The target was a CopY family transcriptional regulator from Acidobacteriota, possibly a single domain of the full protein.

Target sequence: MKRPRSLGEAEQAVMDYIWSHGPASAEECRKGLDASWPMKDSTMRTVLLRLERKGYVTHTVEGRAYLYRAAENQVSVAARAVKHIIERFCGGSAEQLLIGMVQHDVLSAKQLERLVETVRKRKRQRK

The site was largely helical and hydrophobic, with a loop near the target's N terminus and charged residues at its edges. The starting design, a 63-residue minibinder, met it with two helices.

Starting sequence: MSEEEEKKKLMQLALRIILRYHNIIIRYEEENGEEDEDIIEALAVAAVAAAVLYLSAESSLNS

Every structure and binding effect described here was computed, and none was tested experimentally. Each round changed the binder and compared it with the reference, the best design up to that point.

## Round 1: positions 19, 52 and 55

With p.Leu19Glu, p.Val52Ile and p.Leu55Ile, computed binding went down sharply. The variant could not be placed reliably on the target. In the first helix, Leu19 had nestled among target Trp19, Gln74, Val77 and Ala78, where burying a charge would plausibly be costly. In the second, Val52 had met target Leu107 and Leu115, and Leu55 had grazed Leu115. Those two changes were milder but could not be excluded as causes.

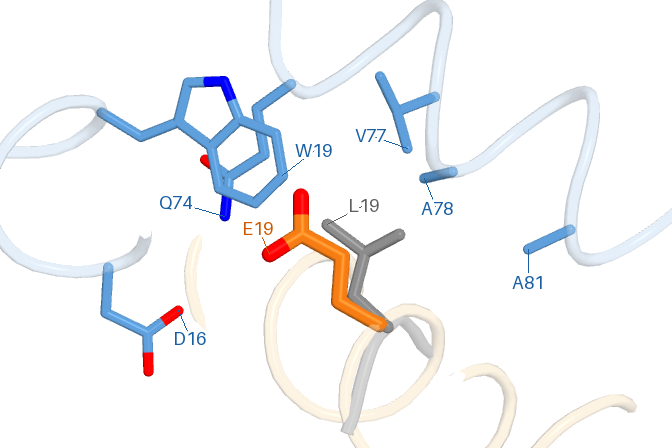
The p.Leu19Glu variant overlaid on the earlier pose near target Trp19, Gln74, Val77 and Ala78, with the old side chain gray, the new one orange and target residues blue. Here and below, any dashes link polar atoms that lie close in one sampled model; the text counts only contacts that most of the models share.

## Round 2: positions 27, 44 and 56

The combination of p.Arg27Gln, p.Ala44Ile and p.Ser56Gln ranked far lower, with no dependable binding mode. Arg27 had only skimmed target residues Ser6 to Glu9, and Ser56 had no lasting partner. Ala44, however, had rested against target Phe89, so a branched isoleucine may have been too bulky there.

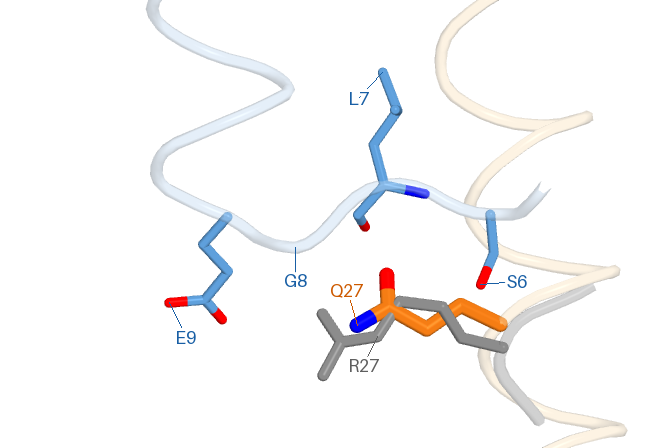
The p.Arg27Gln variant overlaid on the earlier pose beside target Ser6, Leu7, Gly8 and Glu9.

## Round 3: positions 29, 52 and 54

Predicted affinity fell steeply after p.Glu29Ser, p.Val52Ile and p.Tyr54Leu, and the complex became uncertain. Glu29 had formed a salt bridge with target Arg88, which a short, neutral serine could not reproduce. Tyr54 had merely brushed target Val75. Isoleucine at 52 again came under suspicion, though again in company.

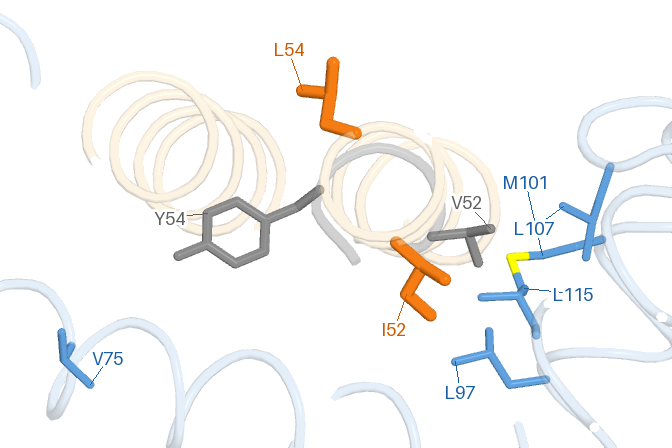
The changes p.Val52Ile and p.Tyr54Leu with target Val75, Met101, Leu107 and Leu115.

## Round 4: positions 18, 45 and 56

A variant carrying p.Ile18Val, p.Val45Leu and p.Ser56Thr was far inferior by the score and lacked a credible placement. Ile18 had touched target Ala78 and Val82, and Val45 had touched target Val106, while Ser56 had no regular contact. Shortening one hydrophobic side chain and lengthening another may have spoiled the fit.

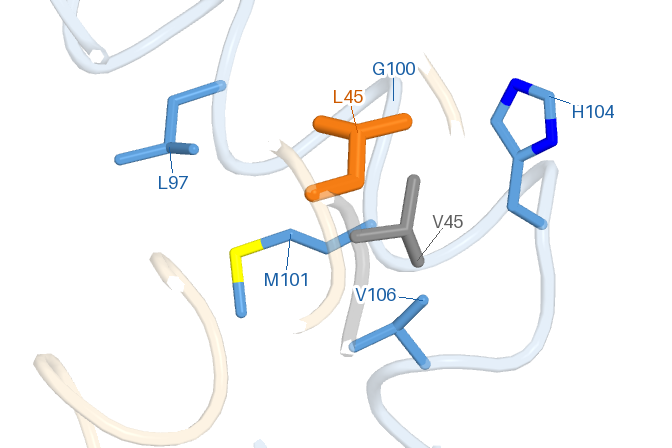
The change p.Val45Leu near target Leu97, Met101, His104 and Val106.

## Round 5: position 40

On its own, p.Ile40Met raised predicted affinity, and the variant became the reference. Both side chains lay against target Phe89, but flexible, unbranched methionine may have adapted better to the ring. Elsewhere, binder Glu30 gained a hydrogen bond to the backbone of target Ser6 and binder Glu35 a salt bridge with target Arg88, while binder His22 lost its packing with target His84.

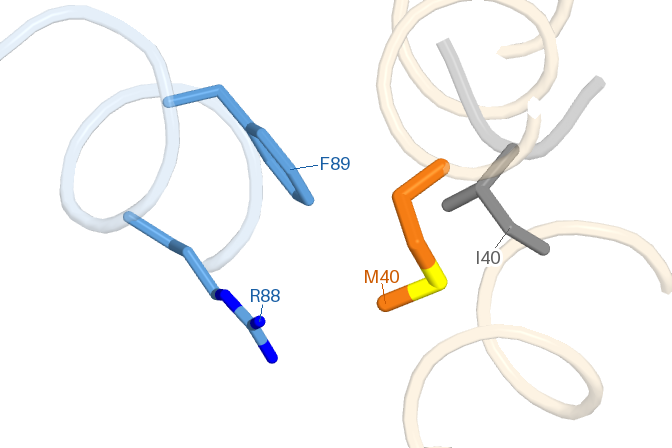
The change p.Ile40Met beside target Arg88 and Phe89.

## Round 6: positions 23, 29 and 48

Computed binding dropped a long way with p.Asn23His, p.Glu29Tyr and p.Val48Leu, leaving no trustworthy complex. Asn23 had fitted against target Ser6, Leu7 and Gln12 and hydrogen-bonded to the Leu7 backbone, a geometry that a histidine ring might not match. Tyrosine removed the charge that paired with target Arg88. Val48 had contacted target Leu97 and Met101, and the effect of enlarging it could not be separated out.

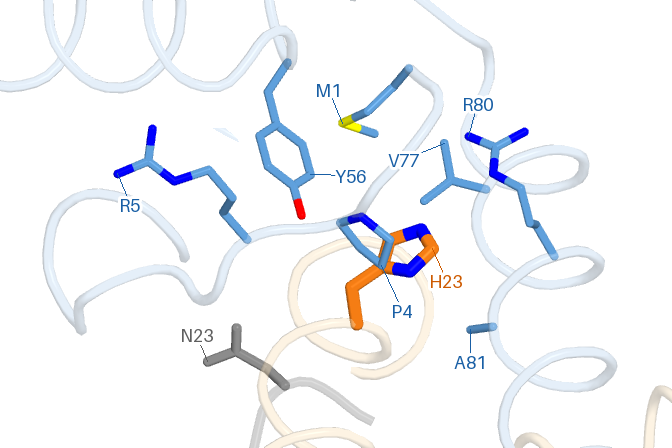
The p.Asn23His variant overlaid on the earlier pose, with target Pro4, Arg5, Tyr56, Val77 and Arg80.

## Round 7: positions 15, 30 and 40

Together, p.Leu15Phe, p.Glu30Gln and p.Met40His ranked much lower, and the binder's position was unresolved. Leu15 had sat against target Gln74 and Val75, where a rigid ring may have lacked room. Glu30, hydrogen-bonded to target Ser6, lost its charge, and the partner of target Phe89 at position 40 became more polar. Any of these could have contributed.

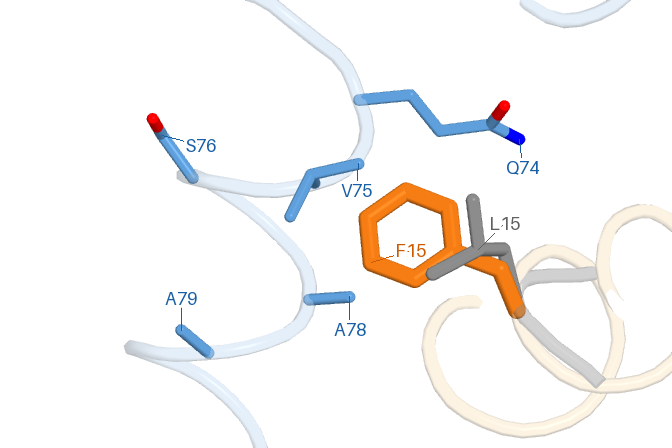
The p.Leu15Phe variant overlaid on the earlier pose near target Gln74, Val75 and Ala78.

## Round 8: positions 41, 48 and 55

With p.Glu41Arg, p.Val48Leu and p.Leu55Ile, computed binding went up, and all three were carried forward. Leu48 kept the contact with target Leu97 and exchanged Met101 for Ile85. Ile55 settled against target Leu115, which leucine had only grazed, while position 41 remained marginal to target Phe89. Binder His22 regained its packing with target His84 and binder Ser59 met target Thr118, although binder Glu35 lost its salt bridge.

Better hydrophobic filling was a plausible explanation, but no single change could be credited. Both Leu48 and Ile55 had appeared in much poorer variants, a reminder that a group's result need not apply to each member.

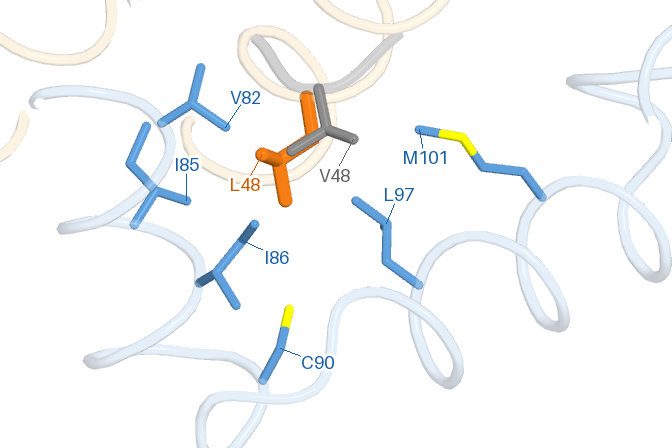
The change p.Val48Leu among target Val82, Ile85, Leu97 and Met101.

## Round 9: positions 26, 45 and 59

Predicted affinity held roughly level after p.Ile26Leu, p.Val45Met and p.Ser59Ala, so the reference stayed. Leu26 reached target Arg3 and Pro4 as well as Ser6, Met45 firmed up a faint contact with target Met101, and Ala59 still met target Thr118. Binder Glu29 gained a salt bridge with target Arg3. Possibly offsetting this, binder Arg16 lost its bridge to target Asp16, and binder Arg27 traded a hydrogen bond to the target's Leu7 backbone for packing against Ser6.

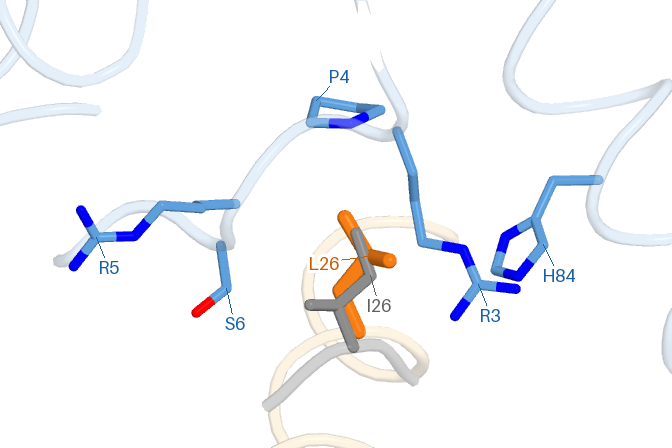
The change p.Ile26Leu beside target Arg3, Pro4 and Ser6.

## Round 10: positions 19, 29 and 30

The set p.Leu19Gln, p.Glu29Leu and p.Glu30Asp proved far inferior by the score, and no convincing complex emerged. Glutamine put a polar group where leucine had met target Trp19 and Val77. Leucine at 29 could not form a salt bridge with target Arg88, and the shorter aspartate may have fallen short of target Ser6.

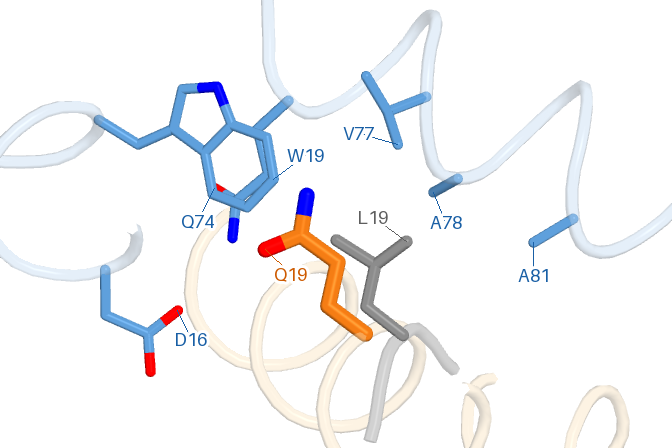
The p.Leu19Gln variant overlaid on the earlier pose near target Trp19, Gln74, Val77 and Ala78.

## Round 11: positions 15, 47 and 59

After p.Leu15Gln, p.Ala47Ile and p.Ser59Thr, predicted affinity fell heavily and the binding mode was unclear. Glutamine probably suited target Val75 less well than leucine had. Ala47 had only just reached target Ile85, but a much larger residue could have crowded its surroundings. Threonine was a modest alteration of the serine facing target Thr118.

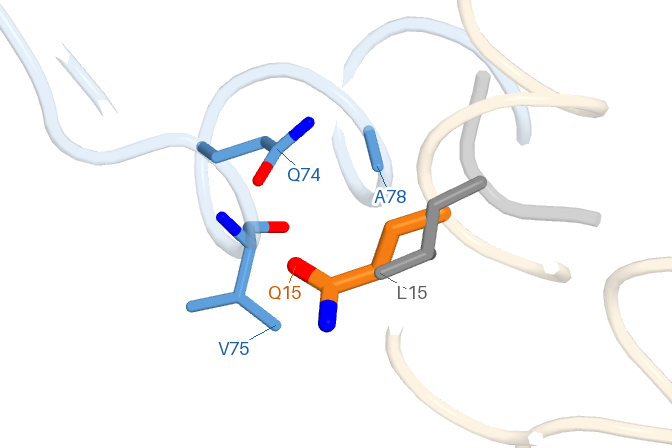
The change p.Leu15Gln near target Gln74, Val75 and Ala78.

## Round 12: position 30

The single change p.Glu30Arg ranked lower. Arginine still hydrogen-bonded to target Ser6, but lost the bond that glutamate had made to its backbone. Glutamate can accept a hydrogen bond from a backbone amide, whereas arginine's side chain is a donor, and nearby target Arg3 and Arg5 may also have repelled it. Binder Arg16 and Ser59 lost their respective contacts with target Asp16 and Thr118 as well.

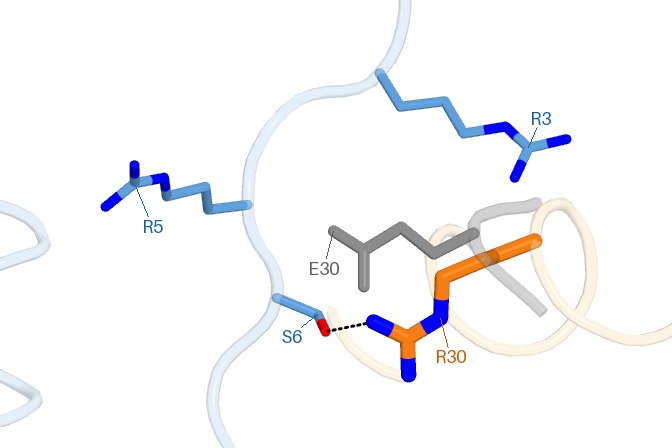
The change p.Glu30Arg beside target Arg3, Arg5 and Ser6.

## Round 13: positions 39, 59 and 62

Computed binding was essentially unchanged by p.Ile39Glu, p.Ser59Ala and p.Asn62Asp, which were not kept. Position 39 stayed clear of the target, and alanine preserved the contact with target Thr118. Asp62 turned a glancing contact with target Arg122 into a salt bridge. Such a pair at the end of a helix may add little because water competes for both charges.

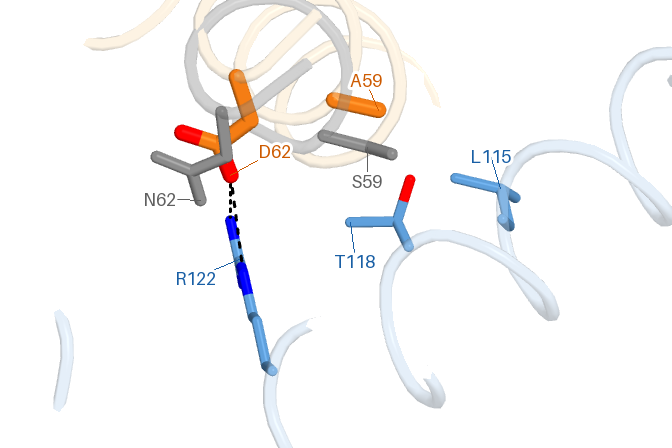
The changes p.Ser59Ala and p.Asn62Asp near target Leu115, Thr118 and Arg122.

## Round 14: positions 19, 29 and 48

Introducing p.Leu19Ile, p.Glu29Arg and p.Leu48Ile sent computed binding far down, with no reliable placement. Arginine set a positive charge opposite target Arg88. The isoleucines preserved hydrophobicity but branched closer to the backbone, perhaps fitting less well against target Trp19 at position 19 and target Ile85 and Leu97 at position 48.

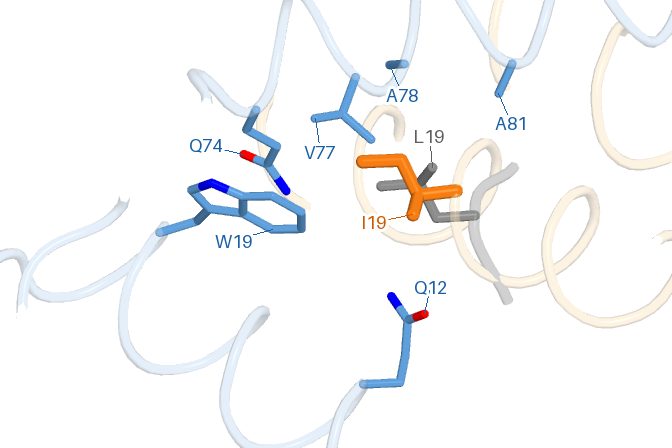
The change p.Leu19Ile among target Trp19, Gln74, Val77 and Ala78.

## Round 15: positions 26, 46 and 58

The variant with p.Ile26Leu, p.Ala46Gly and p.Glu58Lys was superior by the score and became the reference. Leu26 added target Pro4 to the existing Ser6 contact. Position 46 touched the target neither before nor after, and Lys58 gave up glutamate's faint contact with target Arg122. Binder Arg16, Arg27 and Ser59 lost their respective links to target Asp16, the Leu7 backbone and Thr118. The contacts did not readily explain the gain, especially since Leu26 had also appeared in the neutral round 9.

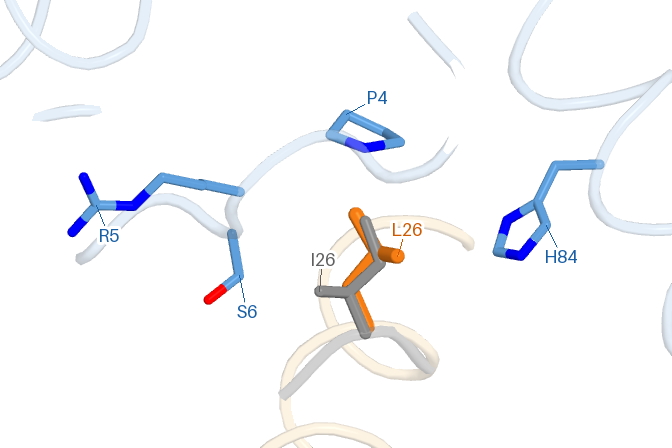
The change p.Ile26Leu beside target Pro4, Arg5 and Ser6.

## Round 16: positions 25, 27 and 48

Predicted affinity fell markedly with p.Ile25Thr, p.Arg27Tyr and p.Leu48Phe, and the complex could not be modeled with confidence. Threonine offered less hydrophobic surface than Ile25 had presented to target Ile85 and Phe89. Tyrosine replaced an arginine lying against target Ser6, and phenylalanine may have overfilled the space by target Ile85 and Leu97.

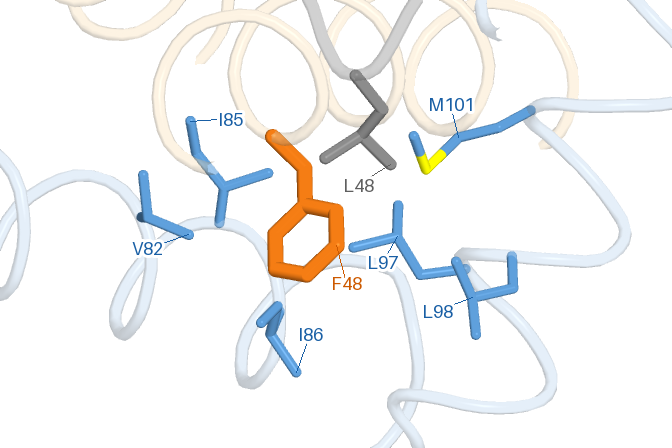
The change p.Leu48Phe among target Val82, Ile85, Ile86 and Leu97.

## Round 17: positions 19, 27 and 48

With p.Leu19Tyr, p.Arg27Asp and p.Leu48Phe, the design ranked far lower. The binder adopted a different position on the target. Tyr19 kept target Trp19 but left Gln74, Val77 and Ala78 for Gln12, Met15 and Tyr56. Asp27 left target Ser6 and formed salt bridges with Arg50 and Lys54, while approaching the like-charged Glu11. Phe48 met target Val82, Ile86, Leu97 and Leu98.

Binder His22 and Asn23 found new hydrogen bonds but lost their respective contacts with target Ile85 and with Ser6 and Leu7. The larger rings may have displaced the helices, and the new contacts evidently did not compensate.

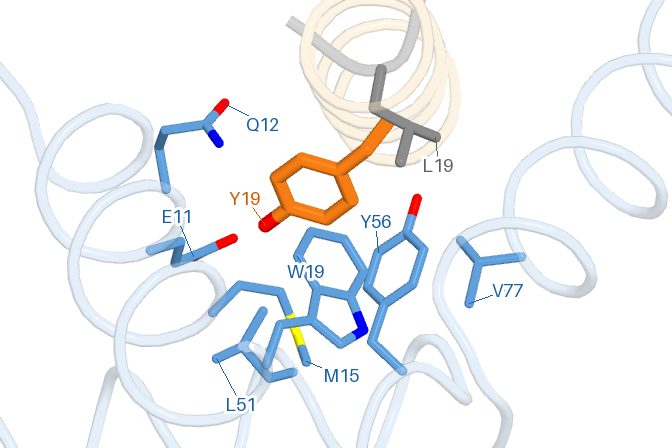
The change p.Leu19Tyr near target Gln12, Met15, Trp19 and Tyr56.

## What the predictions favored

The best design was the reference from round 15, which ranked far higher than the start and had a confidently predicted interface. It carried p.Ile26Leu, p.Ile40Met, p.Glu41Arg, p.Ala46Gly, p.Val48Leu, p.Leu55Ile and p.Glu58Lys.

Final sequence: MSEEEEKKKLMQLALRIILRYHNIILRYEEENGEEDEDIMRALAVGALAAAVLYISAKSSLNS

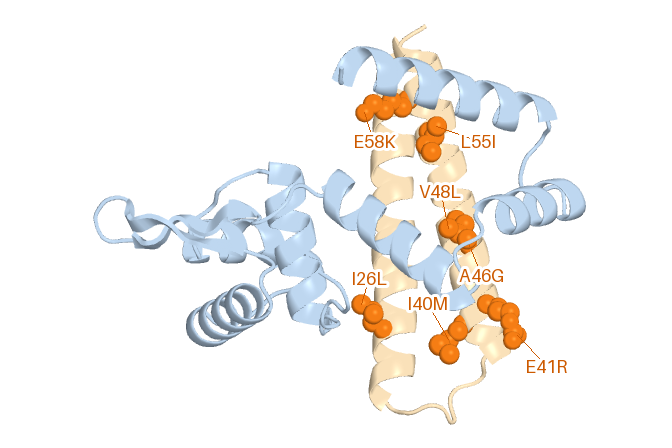
The final complex, with the target pale blue, the binder pale orange and side chains differing from the start as orange spheres.

The predictions favored a hydrophobic center built from aliphatic side chains. On the binder's first helix, Leu15, Ile18, Leu19 and Ile25 covered the target's Trp19 and its helical stretch from Gln74 to Phe89. On the second, Met40 and a small Ala44 met target Phe89, while Leu48, Val52 and Ile55 extended the contact across target Ile85, Leu97, Met101, Leu107 and Leu115.

Around that center, they favored matched polar partners: binder His22 at target His84, Asn23 at the target's Leu7 backbone, Glu30 at target Ser6, and Glu29 and Glu37 at target Arg88. Binder Leu26 rested against the target's N-terminal loop.

The models argued against arginine at binder position 30, aromatic rings at 15, 19 or 48, polar residues at 15 or 19, and loss of the acid at 29. Only the preferences for methionine over isoleucine at 40 and glutamate over arginine at 30 came from isolated changes, and the rest were inferred from contacts and grouped changes. Overall, the predictions favored preserving the shape of the hydrophobic face and its polar anchors over adding bulk or peripheral salt bridges.